# Fitting an antibody to a charged surface on a cupin protein

How does an antibody grip a surface where opposite charges sit side by side? On this bacterial cupin domain-containing protein, the site mixes acidic and basic side chains across several strands and adjoining loops. Burying these groups costs them their water, so a binder has to offer suitable partners in return. All structures and binding outcomes here are computed predictions rather than assay measurements.

Target sequence: MKEITDGGYLELVSEFEVAGGGLVDPHSHPTHEFYYVTSGRGLMTIDGEEREIAQGDLVHIPPNLVHSLRPVSEHAPIHCFCFAVGLAGTNAVDYTNH

Starting antibody Fv: VH: QVHLQQSGAELMKPGASVKISCKATGYTITWFFMEWVKQRPGHGLEWLGEINPKRGVIHYNEKFKGKATFTTDTSSNTAYMQLSSLTSEDSAVYYCSRMIMVTDKNYWGQGTSVTVSS VL: DIVMTQATPSIPVTPGESVSISCRSNKSLLDSGSKYNLYWFLQRPGQSPRLLIFRASERASGVPDRFSGSGSGTAFTLRISRVEAADVGIYFCLQNVQYPLTFGAGTKLELK

Binder residues are marked HC (heavy chain) or LC (light chain), and unmarked residues belong to the target. Numbering is sequential along each chain. Each mutant is built on and compared with the baseline, the best design so far.

## Aromatic positions across the binding loops

Does the mutant with HC Trp31→Asp, LC Asp31→Ala and LC Ser32→Leu bind more tightly than the starting design?

Result: No, predicted binding is far weaker. In the baseline, HC Trp31 rests against Arg51, LC Asp31 against Glu74 and His75, and LC Ser32 hydrogen-bonds to the Gly20 backbone. The mutant has no reliable binding geometry, so the responsible mutation cannot be identified.

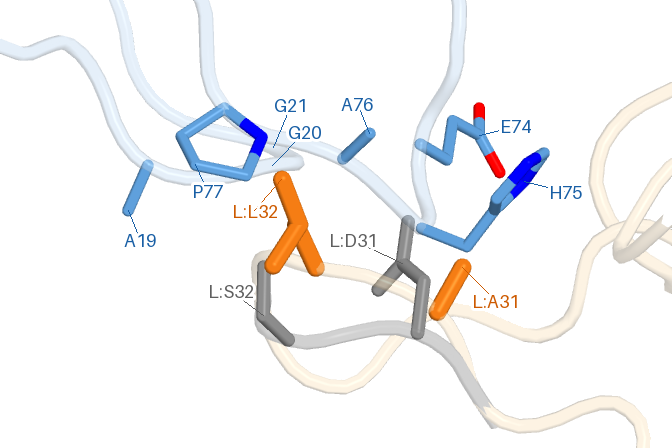
LC Ser32→Leu and LC Asp31→Ala are laid onto the baseline's pose near Gly20, Glu74 and His75, with old side chains gray, new ones orange and target residues blue. Each close-up shows one of several predicted models, with close polar atoms joined by dashes; the text counts only contacts that most of the models share.

What happens to binding with LC Tyr99→Leu?

Result: Predicted binding is roughly unchanged. Leucine cannot make the tyrosine's hydrogen bond to Arg41 and finds no lasting contact. That bond seems dispensable, perhaps because HC Glu50 already pairs with Arg41. The baseline stays.

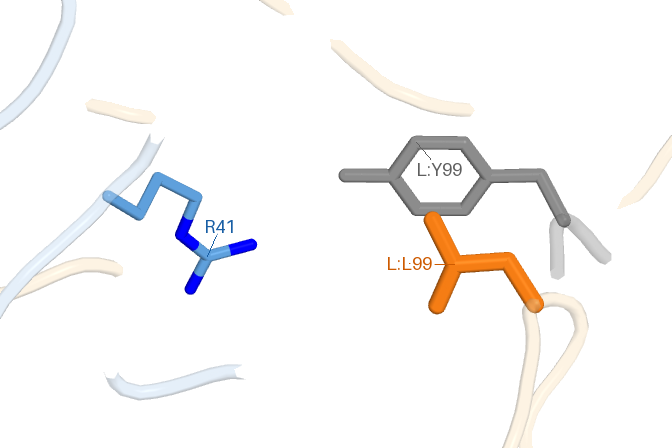
LC Tyr99→Leu is shown with target Arg41.

If the binder carried HC Phe33→Ala, LC Tyr36→Phe and LC Val97→Ser, would binding get stronger?

Result: No, it is predicted to weaken sharply. The model cannot place this mutant with confidence. In the baseline, HC Phe33 lies against Arg41, Glu52 and Ala54, LC Val97 makes a backbone hydrogen bond to His75, and LC Tyr36 has no stable contact. Removing the HC Phe33 ring is a plausible cause, though it is not tested alone.

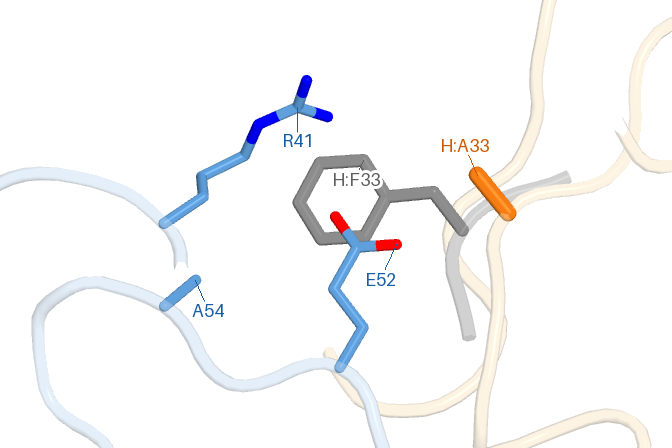
HC Phe33→Ala is shown with target Arg41, Glu52 and Ala54.

Do HC Val102→Trp and LC Tyr39→Ser give a tighter binder than the baseline?

Result: No, modelled binding is much weaker, and no dependable pose emerges. HC Val102 fits against Arg70 and Val72, where tryptophan may be too bulky. LC Tyr39 has no steady contact with the target but could support the neighboring loops.

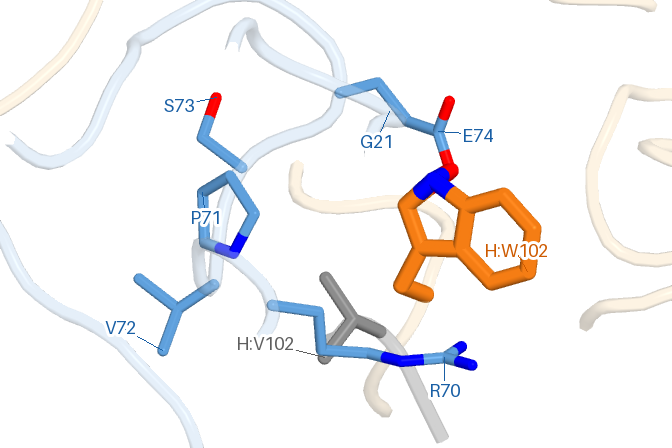
HC Val102→Trp is shown beside the target stretch from Arg70 to Glu74.

How does binding respond to HC Phe32→Glu, HC Asn52→Phe and LC Gln98→Asn?

Result: It is predicted to fall steeply, leaving the pose uncertain. HC Phe32 normally covers Glu50, Arg51 and Glu52, so a glutamate there could be repelled by the two acids. HC Asn52 only grazes Ala54, and LC Gln98 only grazes His75, although a new ring at HC 52 might cause crowding.

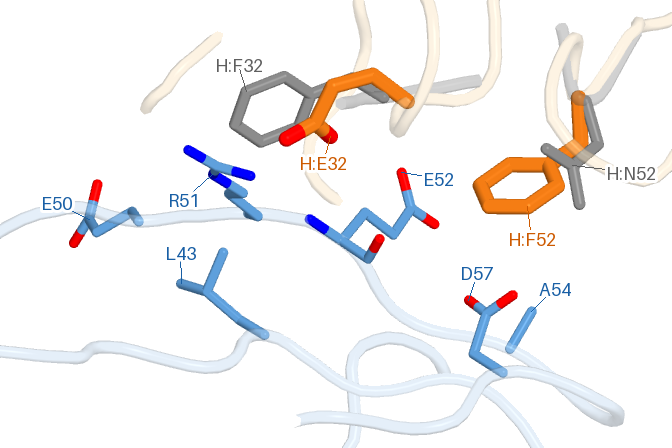
HC Phe32→Glu and HC Asn52→Phe are laid onto the baseline's pose near target Glu50, Arg51, Glu52 and Ala54.

## Target Arg51 and the loops facing the light chain

Would HC Trp31→His strengthen binding?

Result: Yes, binding is predicted to get stronger. Histidine keeps the tryptophan's packing against Arg51 and its backbone-to-backbone hydrogen bond with Glu52, and adds a hydrogen bond to Arg51. A smaller ring that can accept a hydrogen bond probably suits the arginine better. HC Ile100 also gains contact with Leu43. This mutant becomes the baseline.

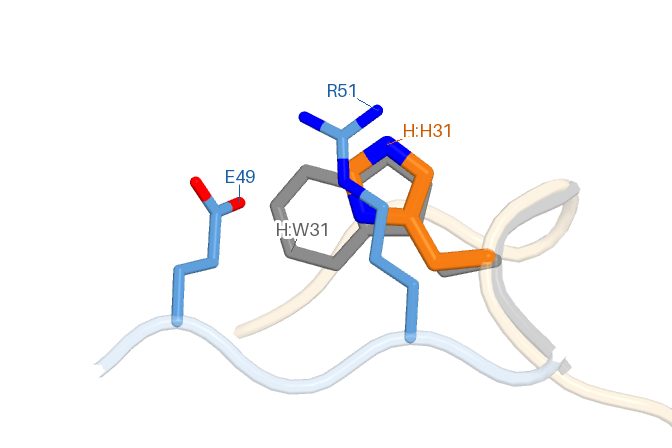
HC Trp31→His is shown with target Glu49 and Arg51.

Does the LC Val97→Arg mutant bind more tightly than the baseline?

Result: No, it is predicted to bind about as tightly. Valine lies against His75, whereas arginine lies against Glu74 without forming a salt bridge. One contact seems simply to replace another, and valine stays.

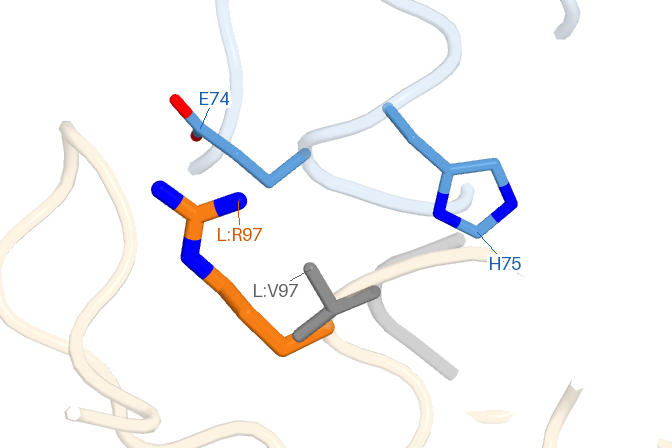
LC Val97→Arg is shown with target Glu74 and His75.

What happens with LC Gly33→Lys, LC Asn96→Asp and LC Tyr99→Gly?

Result: Predicted binding improves. LC Lys33 only skims Gly20 and Glu74, and LC 96 shifts its faint contact from Val72 to His75. Hydrogen bonds from LC 32 and LC 33 to Gly20 and from LC 99 to Arg41 disappear, as does the HC Ile100 contact with Leu43, while HC Val102 gains contact with Ser73. These mostly lost contacts do not explain the gain. All three mutations enter the baseline together.

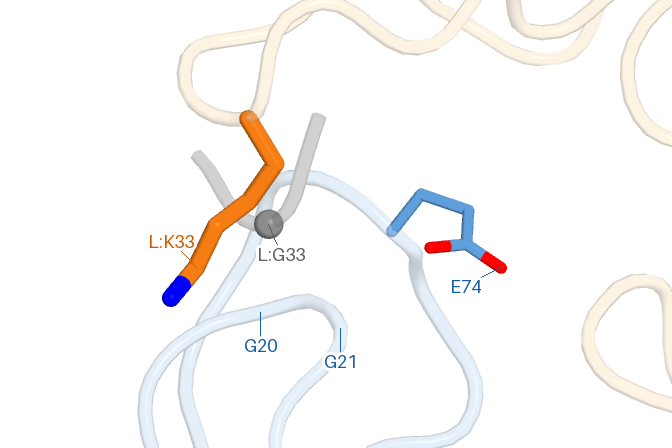
LC Gly33→Lys is shown with target Gly20, Gly21 and Glu74.

## Heavy-chain packing and the salt bridges

If the binder carried HC Phe33→Asp, HC Ile100→Tyr and LC Arg55→Asn, would it hold the target more strongly?

Result: No, it is expected to bind far more weakly. No trustworthy pose is found. Aspartate replaces a ring with a negative charge beside Glu52, tyrosine enlarges a residue that rests on Val72, and asparagine cannot keep the LC Arg55 salt bridge to Glu74. Any of these could contribute.

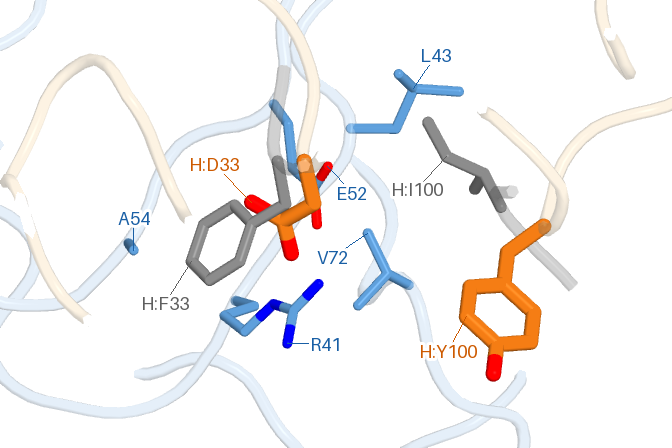
HC Ile100→Tyr and HC Phe33→Asp are laid onto the baseline's pose near target Arg41, Glu52, Ala54 and Val72.

Is the mutant with HC Lys54→Arg, HC Lys105→Pro and LC Asp31→Gly a tighter binder?

Result: No, computed binding is much weaker. HC Arg54 keeps the salt bridge to Asp57 and adds a hydrogen bond to the Glu52 backbone. However, proline removes the HC 105 salt bridge to Glu50, and LC Gly31 has little hold on Glu74 and His75. LC Ser32 and LC Lys35 gain contacts, while HC Phe32 and HC Val102 lose some. The missing charge pair, or a CDR-H3 loop distorted by proline, may outweigh the gains.

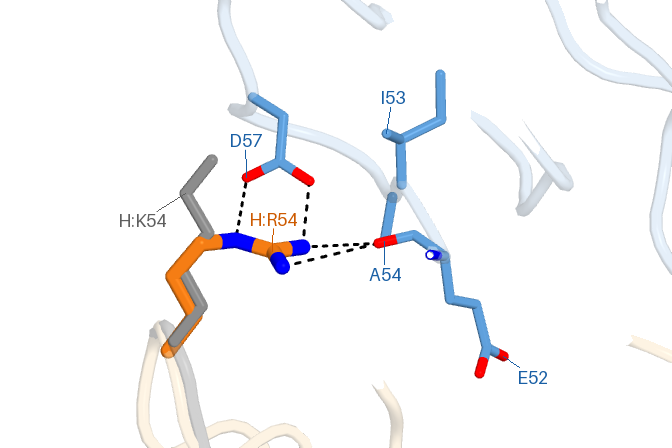
HC Lys54→Arg is shown with target Glu52, Ala54 and Asp57.

What do HC Phe33→Trp, HC Lys54→His and HC Val102→Ala do to binding?

Result: Predicted binding drops greatly, with no convincing pose. Tryptophan may crowd the space by Arg41 and Glu52, and the mostly neutral histidine is a poor substitute for lysine opposite Asp57. Alanine offers less surface to Val72, Ser73 and Glu74. Their separate effects are unknown.

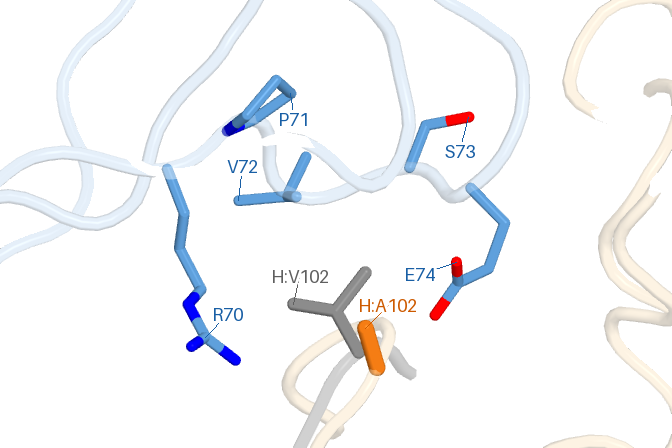
HC Val102→Ala is laid onto the baseline's pose beside target residues Arg70 to Glu74.

## CDR-L3 and the surrounding loops

Would LC Gln98→Asn make binding stronger?

Result: No, predicted binding stays about the same. Glutamine has no consistent target contact, asparagine merely brushes His75, and HC Phe32 loses its contact with Glu52. The mutation is not kept. Its neutrality here suggests that the two HC mutations it accompanied earlier caused that mutant's loss.

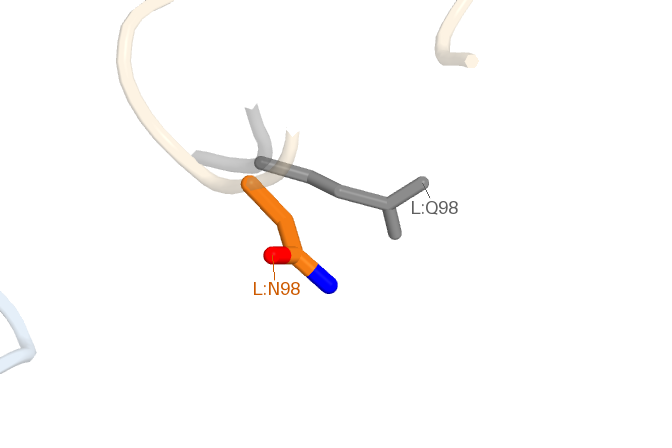
LC Gln98→Asn is shown, with no target residue close enough to draw.

Does the mutant with HC Met101→Leu and LC Asn37→Ala bind more tightly than the baseline?

Result: Yes, the model predicts tighter binding. Neither residue at HC 101 makes steady contact with the target, and LC 37 sits against Glu74 both before and after. The contacts offer no explanation, though better packing between the loops is possible. Both mutations join the baseline.

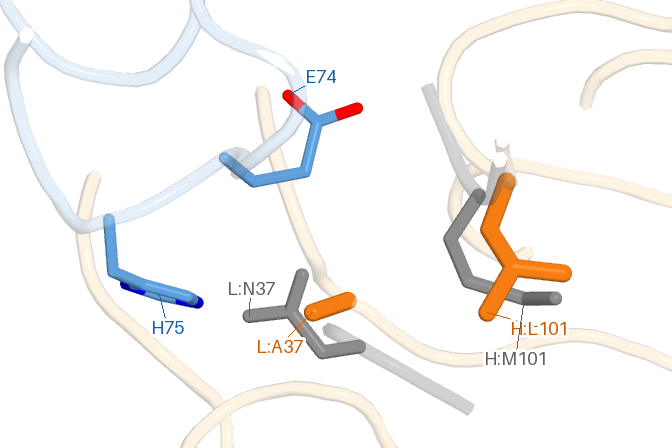
LC Asn37→Ala and HC Met101→Leu are shown with target Glu74 and His75.

What happens to binding with LC Asp31→Asn, LC Val97→Arg and LC Gln98→Asn?

Result: Very little changes in the prediction. LC Asn31 keeps the contact with His75 and adds packing and a hydrogen bond to the backbone of Glu74. LC 97 still rests on His75, and LC 98 stays clear of the target. The extra hydrogen bond may only repay the cost of displacing water. The baseline stays.

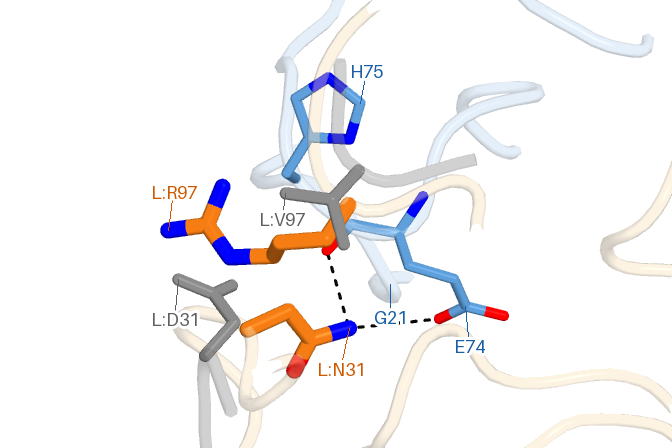
LC Asp31→Asn and LC Val97→Arg are shown with target Gly21, Glu74 and His75.

If the binder carried LC Asp96→Phe, would binding get stronger?

Result: No, it is predicted to weaken greatly. Both side chains make only glancing contact with Val72 and His75, so the contacts do not account for the loss. A large hydrophobic ring may disturb the nearby binder loops where a small polar residue fits.

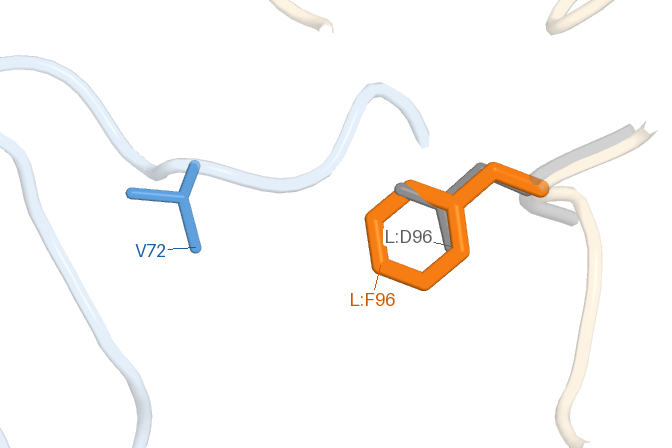
LC Asp96→Phe is shown with target Val72.

Do HC His31→Asn, HC Phe33→Tyr and HC Arg55→Gly tighten binding?

Result: No, predicted binding is weaker. HC Asn31 keeps its packing on Arg51 and its backbone bond to Glu52 but loses the hydrogen bond to Arg51. HC Tyr33 retains Arg41 and Glu52 but loses Ala54, and HC Gly55 gives up contact with Gly56. A new backbone hydrogen bond from HC Val102 to Arg70 apparently does not compensate.

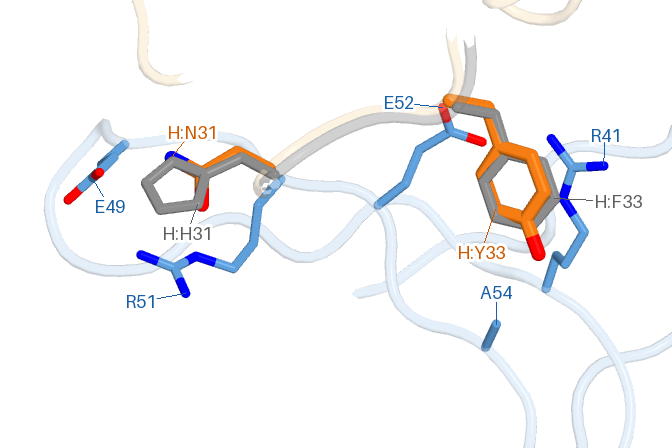
HC Phe33→Tyr and HC His31→Asn are shown with target Arg41, Arg51, Glu52 and Ala54.

## The whole interface

The best design carries HC Trp31→His and HC Met101→Leu, together with LC Gly33→Lys, LC Asn37→Ala, LC Asn96→Asp and LC Tyr99→Gly. It is predicted to bind far better than the starting antibody, with a confidently modelled interface.

Final design: VH: QVHLQQSGAELMKPGASVKISCKATGYTITHFFMEWVKQRPGHGLEWLGEINPKRGVIHYNEKFKGKATFTTDTSSNTAYMQLSSLTSEDSAVYYCSRMILVTDKNYWGQGTSVTVSS VL: DIVMTQATPSIPVTPGESVSISCRSNKSLLDSKSKYALYWFLQRPGQSPRLLIFRASERASGVPDRFSGSGSGTAFTLRISRVEAADVGIYFCLQDVQGPLTFGAGTKLELK

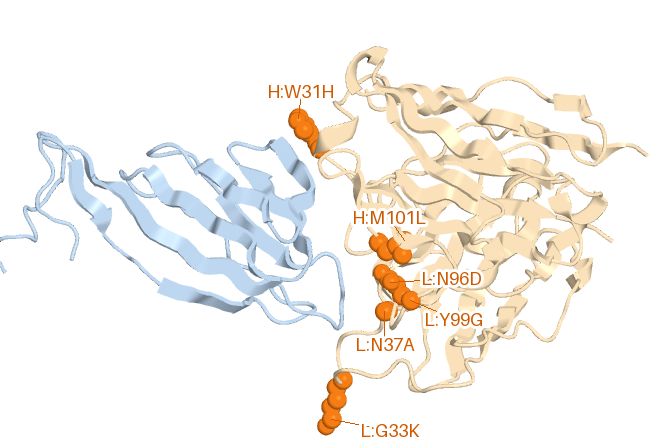
The final complex shows the target in pale blue, the binder in pale orange and the side chains that differ from the start as orange spheres.

The predictions favor a row of rings in CDR-H1 along the target strand from Glu50 to Ala54. HC His31 supplies a hydrogen bond to Arg51, and phenylalanines at HC 32 and 33 supply packing. Complementary charges surround them: HC Glu50 pairs with Arg41, HC Lys54 with Asp57, HC Lys105 with Glu50 and LC Arg55 with Glu74. Medium-sized aliphatic residues at HC 100 and 102 cover Val72. Much of this rests on modelled contacts and combined mutations, so the individual contributions remain uncertain.

On the light chain, the predictions favor a small polar residue at LC 96 and keep alanine at LC 37 against Glu74, while LC 97, 98 and 99 tolerate the changes tried. They argue most directly against a bulky ring at LC 96. More tentatively, they disfavor acids at HC 31 to 33, replacing HC Phe33 or HC Val102, and giving up the salt bridges to Glu50, Asp57 and Glu74.